# A minibinder against a four-helix bundle protein

The starting design is a 66-residue minibinder that lays its first helix along a four-helix bundle protein from Pseudomonadota, supported by a loop and its third helix. All structures and outcomes here are computed predictions, not assay results.

Target sequence: MRNYRDLLAWQVSFELARLVYELTESFPKHELFGLSAQMRRAAVSIPSNLAEGAGRGGKKDFAHFVTMGRASLNELETQLLLAQALGYCELTDAMQQHIERLFALLNGLRNSLNAQRSTQNEHG

Starting design: MITIDDAILIFAGYDSYRFAVDSGEEDPDDGILASYFPSPEDAQIARDPAQLERARRLVLRALLGE

The predicted pose of the binder on its target:
Amino acid sequence: MRNYRDLLAWQVSFELARLVYELTESFPKHELFGLSAQMRRAAVSIPSNLAEGAGRGGKKDFAHFVTMGRASLNELETQLLLAQALGYCELTDAMQQHIERLFALLNGLRNSLNAQRSTQNEHG
Amino acid sequence: MITIDDAILIFAGYDSYRFAVDSGEEDPDDGILASYFPSPEDAQIARDPAQLERARRLVLRALLGE
Repeated sequence: MRNYRDLLAWQVSFELARLVYELTESFPKHELFGLSAQMRRAAVSIPSNLAEGAGRGGKKDFAHFVTMGRASLNELETQLLLAQALGYCELTDAMQQHIERLFALLNGLRNSLNAQRSTQNEHG
Repeated sequence: MITIDDAILIFAGYDSYRFAVDSGEEDPDDGILASYFPSPEDAQIARDPAQLERARRLVLRALLGE
């Protein structure tokens, strides 16, 4: 894909990363190099993996990077839950829906890329 | 009108199709595009640039807070 910015998954995950930067600005300053930095890194990794995968030469390579992006989203969700448990933020319904919709999009993308719908050139 | 969940599924298929065309694994073709969707209705939406743009905006508005 020539322009990964056209991927809906990239657009959604990029916006999530922006929201995580805004959210973590309110965290205690002693977390600047701790939980805040870890959450920002996990959030940035999602669109970064999608962009790298889009530059690869095949659906299987791209699906692998989508899977890595989904793993980063799991990490970020864990960190968000921890931040809430520590009293740094509240995980709003809007943020939870954002995360759920991004999971659905990444799962759908990975599953569609891994489907063998175009096996018409079977060896035979 | 389609739901946000429907739009997500449509774009999972559409982006996969576009990637496959851009990578050279598929030729651009409406029949091939349709194979990326579980229903003909979803494929019809994916063929229509105006409906695709509405679906994209639906997902993005949900994320930005309508």

Binder helix 1 runs from target Arg101 past Gly108 to Phe62. The loop meets target Lys59, and helix 3 covers target Leu8, Val12 and Glu15. Each trial changes the best binder so far, called the parent sequence.

## Helix 1 and its surroundings

Problem 1. Alanine 12, which rests against target Gly108, changes to phenylalanine. Is predicted binding better than, worse than or the same as the parent sequence's?

Solution. Far worse, with no reliable placement on the target. Glycine lets a helix approach closely, probably leaving no room for a ring.

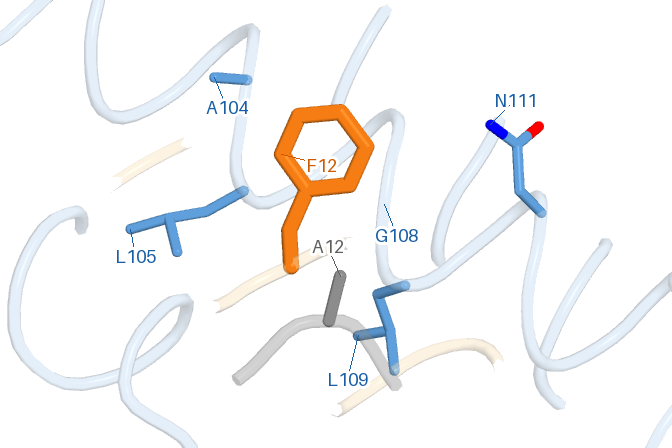
Alanine 12 to phenylalanine near target Gly108, with the old side chain gray, the new one orange and target residues blue. Each close-up shows one of several predicted models, with close polar atoms joined by dashes; only those that persist from model to model count as bonds in the text.

Problem 2. Phenylalanine 11 changes to histidine and serine 16 to glutamine. Phe11 touches target Leu8; Ser16 hydrogen-bonds to target Ser112 and touches Leu113. How is the variant predicted to fare?

Solution. It fares far worse, and its position is uncertain. Histidine may cover leucine poorly, or glutamine may crowd the helix; the trial cannot separate them.

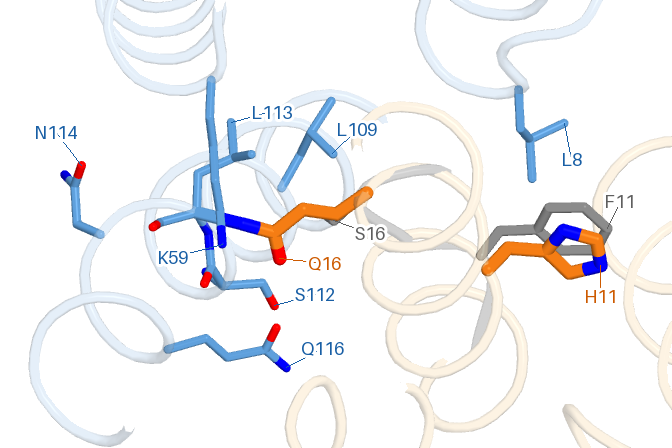
Phenylalanine 11 to histidine and serine 16 to glutamine, near target Leu8, Ser112 and Leu113.

Problem 3. Phenylalanine 19 changes to lysine, tyrosine 36 to leucine and leucine 64 to asparagine. Phe19 sits among target Ala54, Gly58, Lys59 and Phe62; Tyr36 hydrogen-bonds to Lys59; Leu64 touches target Glu15. Is weaker binding expected?

Solution. Yes, far weaker binding is predicted, and no dependable fit emerges. One possible cause is a positive charge in the largely nonpolar pocket beside target Lys59.

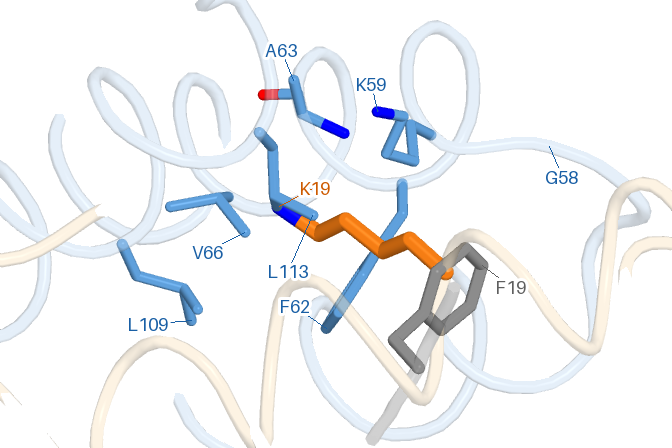
Phenylalanine 19 to lysine, overlaid on the parent's pose near target Lys59 and Phe62.

Problem 4. Isoleucine 8 changes to tryptophan, alanine 12 to tyrosine and glutamate 25 to tyrosine. Ile8 touches target Arg101, Ala104 and Leu105; Ala12 meets target Gly108; Glu25 touches target Gly58 and hydrogen-bonds to the Lys59 backbone. What is the predicted impact on binding strength?

Solution. Predicted strength falls sharply, leaving the contacts unresolved. These bulky rings plausibly hold the helices apart.

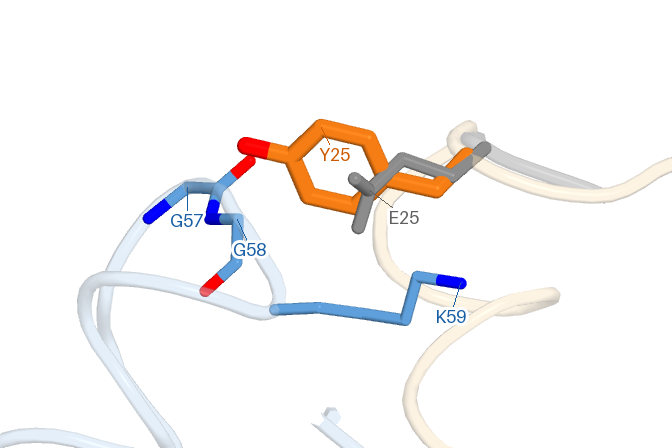
Glutamate 25 to tyrosine, overlaid on the parent's pose near target Gly58 and Lys59.

Problem 5. Phenylalanine 19, in the pocket by target Ala54 and Phe62, changes to glutamine. Is predicted binding better, worse or the same?

Solution. Worse, without a trustworthy placement. A polar amide probably replaces the ring's hydrophobic contact poorly.

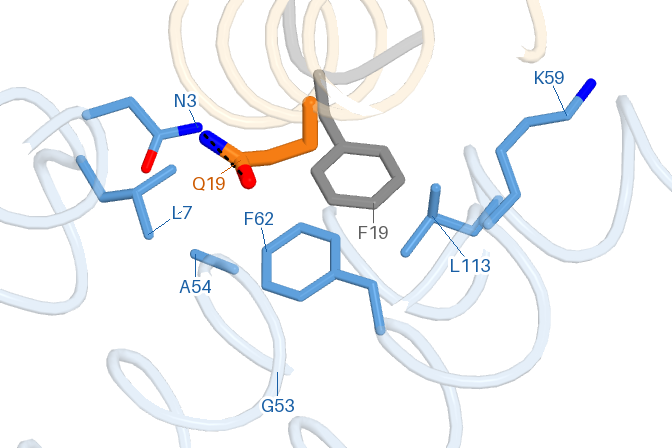
Phenylalanine 19 to glutamine near target Ala54, Lys59 and Phe62.

Problem 6. Serine 16 and glutamate 26 both change to tyrosine. Ser16 meets target Ser112 and Leu113, while Glu26 grazes target Lys59. How does the variant fare in prediction?

Solution. Far worse, and it finds no clear seat. Crowding at position 16 is a likely cause, though it is not isolated.

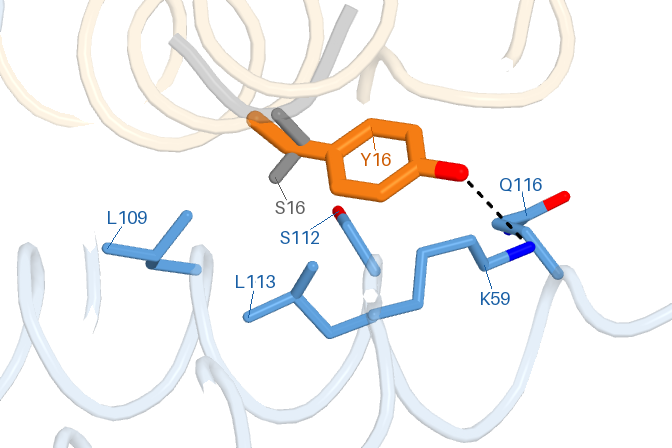
Serine 16 to tyrosine near target Ser112 and Leu113.

Problem 7. Aspartate 15 changes to alanine and serine 16 to arginine. Asp15 touches target Leu7 and hydrogen-bonds to the Leu8 backbone; Ser16 faces target Ser112 and Leu113. Is the variant expected to bind less well than the parent sequence?

Solution. Yes, much weaker binding is expected, with the arrangement uncertain. Alanine cannot make that backbone bond, and arginine may be too large.

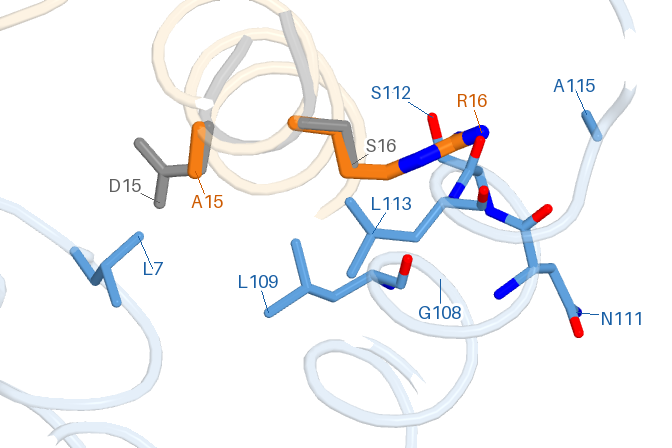
Aspartate 15 to alanine and serine 16 to arginine, overlaid on the parent's pose near target Leu7 and Ser112.

## Around helix 3

Problem 8. Arginine 56, which brushes target Leu8 and Gln11, changes to methionine. What is the impact on modelled binding strength?

Solution. Modelled strength decreases, and the placement is unreliable. Arginine's faint contacts do not explain the loss.

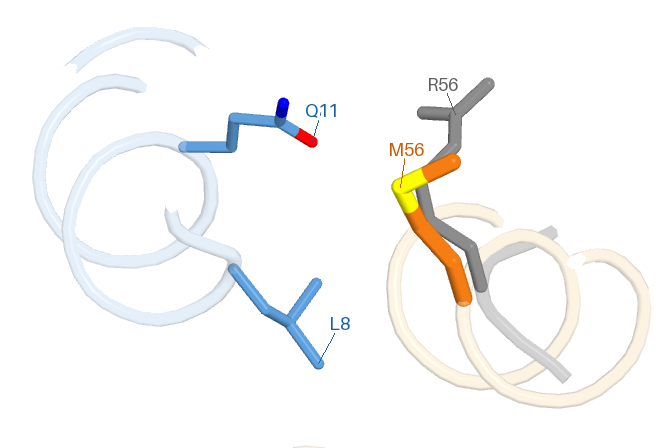
Arginine 56 to methionine near target Leu8 and Gln11.

Problem 9. Leucine 60, which lies against target Leu8, changes to lysine. Is predicted binding better, worse or the same?

Solution. Better, and Lys60 joins the parent sequence. It only skims target Leu8 and Gln11, but binder Leu64 gains contact with target Gln11 and Val12. Lysine may suit this partly polar edge and let helix 3 settle closer.

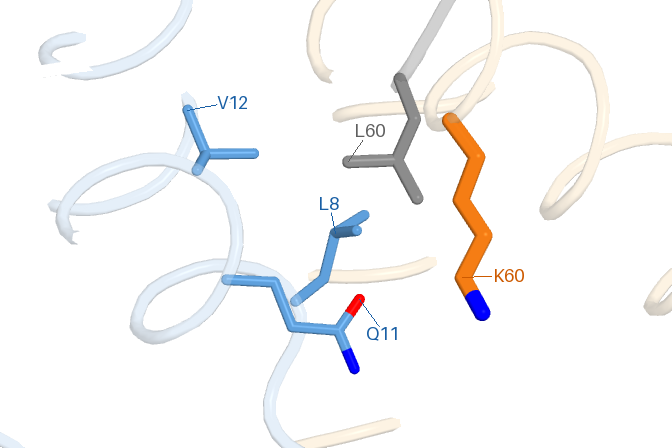
Leucine 60 to lysine near target Leu8, Gln11 and Val12.

Problem 10. Alanine 12 changes to isoleucine, glutamate 25 to glycine and leucine 63 to phenylalanine. Ala12 faces target Gly108, Glu25 holds target Gly58 and Lys59, and Leu63 touches target Val12, His98 and Arg101. How is the variant predicted to fare?

Solution. It fares far worse, with no settled fit. Bulk at position 12 could suffice, as in trial 1, although the other changes may contribute.

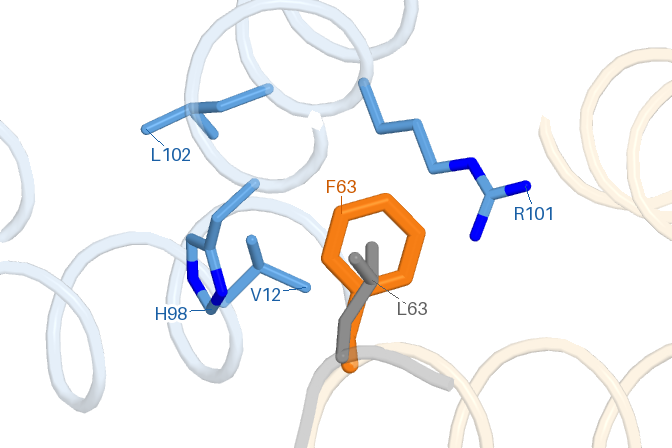
Leucine 63 to phenylalanine near target Val12, His98 and Arg101.

## Where helix 1 meets the loop

Problem 11. Serine 16 changes to phenylalanine, phenylalanine 19 to methionine and glutamate 25 to histidine. Ser16 now hydrogen-bonds to the target's Leu109 backbone, Phe19 fills the pocket by target Phe62, and Glu25 holds target Lys59. Would weaker binding be expected?

Solution. Yes, far weaker binding is predicted, and new contacts cannot be assigned. A large residue at 16 is again a suspect, among others.

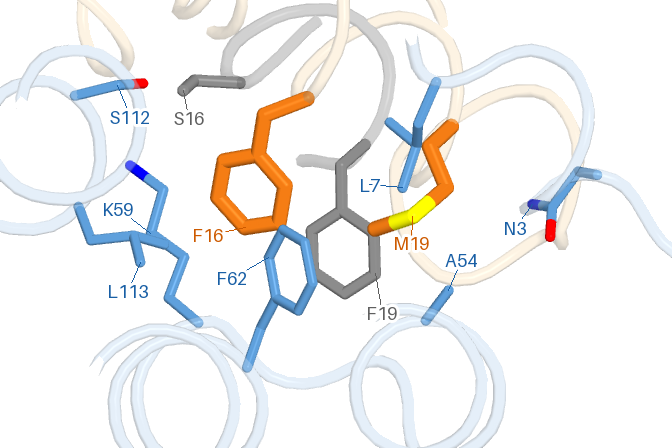
Serine 16 to phenylalanine and phenylalanine 19 to methionine, near target Phe62, Ser112 and Leu113.

Problem 12. Phenylalanine 19, against target Ala54, Gly58, Lys59 and Phe62, changes to isoleucine. What happens to predicted binding strength?

Solution. Predicted strength is about unchanged, and Phe19 stays. Ile19 touches target Leu7, Ala54 and Phe62, while binder Ser16 stops resting against target Ser112. Set beside glutamine's result, this suggests that hydrophobicity matters more than aromaticity here.

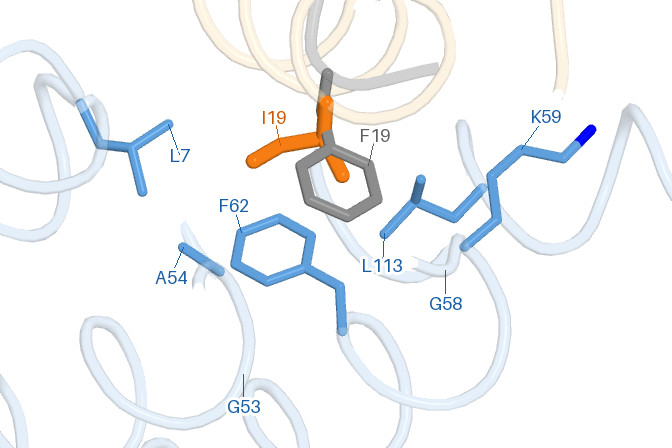
Phenylalanine 19 to isoleucine near target Leu7, Ala54 and Phe62.

Problem 13. Glutamate 26, now in a salt bridge with target Lys59, changes to threonine. Is predicted binding better, worse or the same?

Solution. About the same, so Glu26 stays. Thr26 makes no lasting target contact. The bridge probably adds little, as is common where water competes for charges.

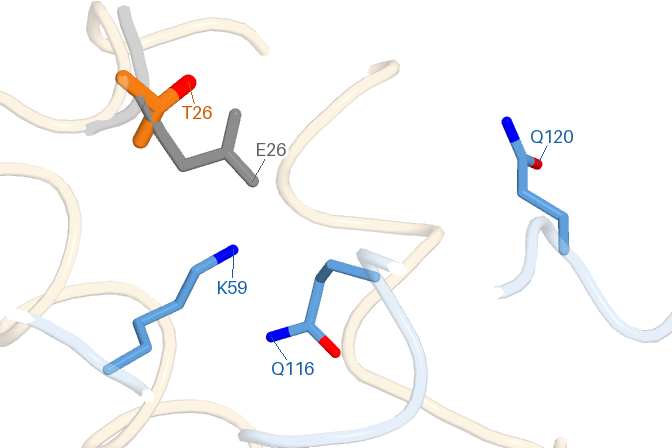
Glutamate 26 to threonine near target Lys59 and Gln116.

Problem 14. Aspartate 15, which touches target Leu7 and bonds to the Leu8 backbone, changes to threonine. How does the variant fare in prediction?

Solution. Far worse, with no credible placement. Threonine's neutral, branched side chain probably cannot reproduce the carboxylate's hydrogen bond.

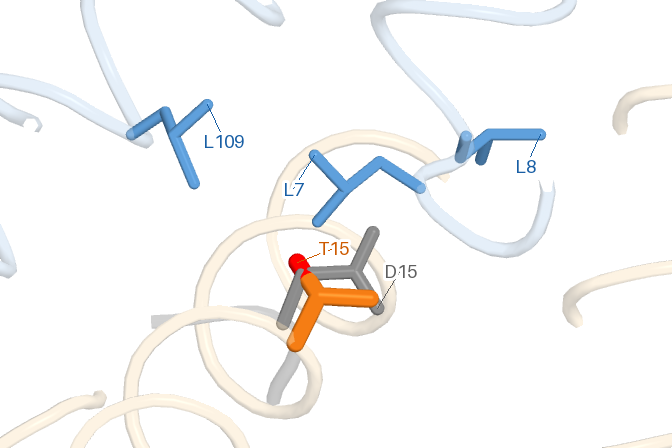
Aspartate 15 to threonine, overlaid on the parent's pose near target Leu7 and Leu8.

## The loop and the helices around it

Problem 15. Serine 16 changes to alanine, glutamate 25 to aspartate and isoleucine 32 to aspartate. Ser16 meets target Leu109, Ser112 and Leu113; Glu25 holds target Gly58 and Lys59; Ile32 has no consistent target partner. Is weaker binding expected?

Solution. No, better binding is predicted, and all three changes carry forward. Ala16 rests against target Ser112 and Leu113, Asp25 keeps the bond to the target's Lys59 backbone, and Asp32 grazes target Arg117 and Thr119. Binder Ala12 gains target Leu109, while Glu26 loses its salt bridge and binder Ser35 its bond to target Gln116. Alanine may seat helix 1 more snugly, but no single change can take the credit.

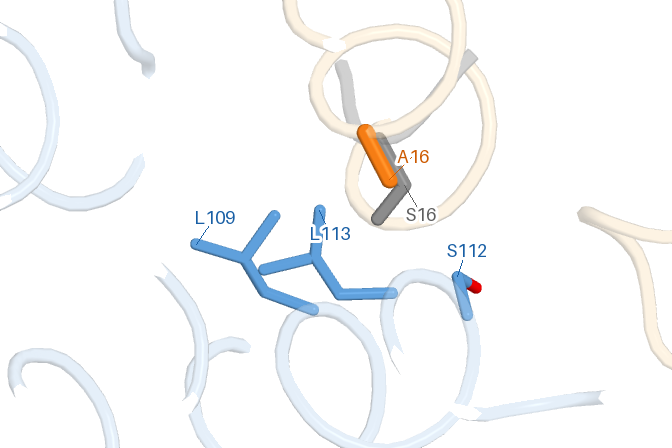
Serine 16 to alanine near target Leu109, Ser112 and Leu113.

Problem 16. Aspartate 5 changes to histidine and phenylalanine 11 to methionine. Asp5 forms a salt bridge with target Arg101, and Phe11 covers target Leu8. What is the predicted impact on binding strength?

Solution. Predicted strength increases, and both changes enter the parent sequence. His5 makes no stable target contact, while Met11 still covers Leu8. Flexible methionine may fit better, though either change could be responsible.

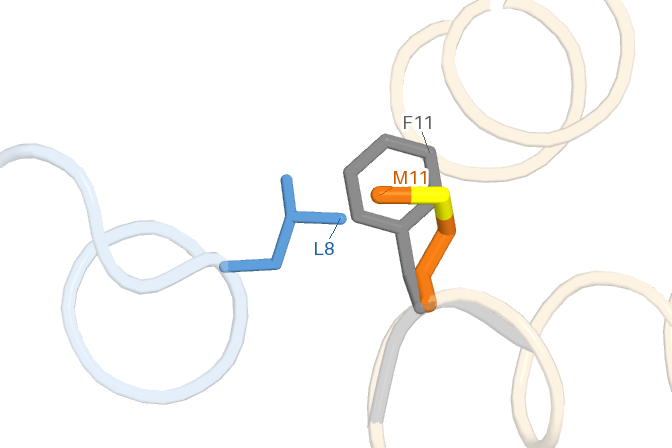
Phenylalanine 11 to methionine near target Leu8.

Problem 17. Aspartate 25 changes to glutamate and leucine 33 to proline. Asp25 bonds to the target's Lys59 backbone; Leu33 has no regular target contact. Is predicted binding better, worse or the same?

Solution. About the same, and neither change is kept. Glu25 retains the bond and adds target Gly58, while Pro33 stays uninvolved. The loop apparently tolerates both.

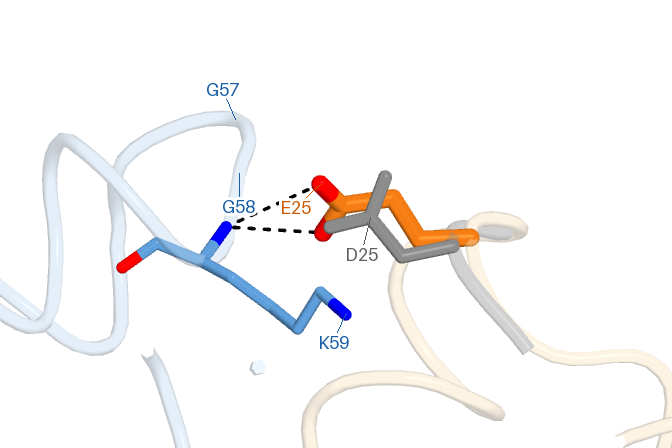
Aspartate 25 to glutamate near target Gly58 and Lys59.

Problem 18. Aspartate 15 changes to arginine, aspartate 25 to tryptophan and leucine 64 to histidine. The aspartates bond to the target backbone at Leu8 and Lys59, respectively; Leu64 touches target Gln11, Val12 and Glu15. How is the variant predicted to fare?

Solution. It fares far worse, and its docking is unclear. Given trial 14, losing Asp15 may be enough.

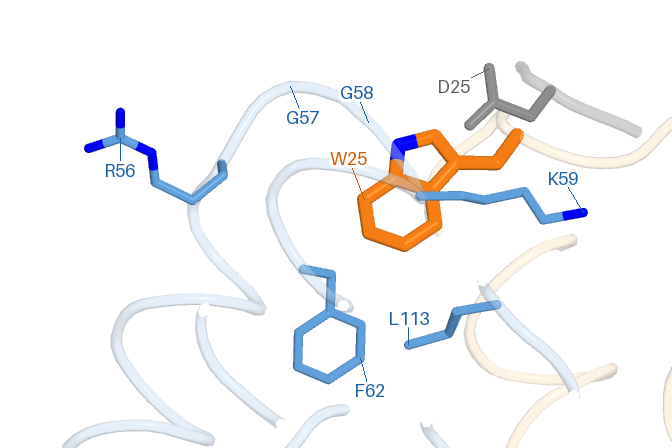
Aspartate 25 to tryptophan near target Gly58 and Lys59.

Problem 19. Aspartate 25, bonded to the target's Lys59 backbone, changes to glutamate alone. Would weaker binding be expected?

Solution. No, comparable binding is predicted, and Asp25 stays. Glu25 touches target Gly58 and Lys59 and makes the same bond, so either length seems to serve.

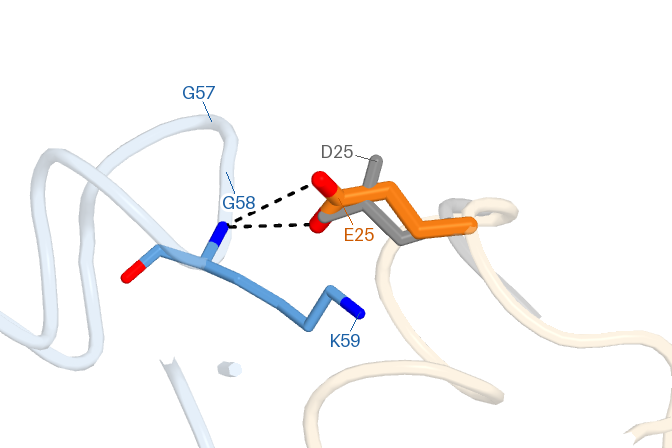
Aspartate 25 to glutamate beside target Gly57, Gly58 and Lys59.

## The whole interface

The best design comes from trial 16 and is predicted to bind far better than the start. It carries His5, Met11, Ala16, Asp25, Asp32 and Lys60.

Final design: MITIHDAILIMAGYDAYRFAVDSGDEDPDDGDLASYFPSPEDAQIARDPAQLERARRLVKRALLGE

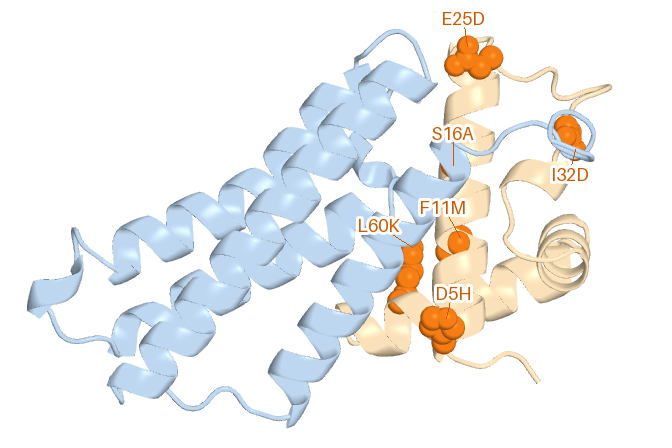
The final complex, with the target pale blue, the binder pale orange and side chains that differ from the start as orange spheres.

The predictions favor a close-fitting helix 1, with small side chains at binder positions 12 and 16 facing target Gly108, Leu109, Ser112 and Leu113. Hydrophobic residues flank them: Ile8 against target Leu105, Met11 against target Leu8, and phenylalanine or isoleucine at 19 beside target Ala54 and Phe62.

The favored designs hydrogen-bond to the target backbone through Asp15 and either aspartate or glutamate at 25, whereas the salt bridges from binder position 5 to target Arg101 and from 26 to target Lys59 appear dispensable. On helix 3, the predictions favor Arg56 and Lys60, with Leu63 and Leu64 covering target Val12.

They argue against bulk at 12, replacing Asp15 and a polar residue at 19. Large residues at 16 also look unfavorable, although they appear only alongside other changes.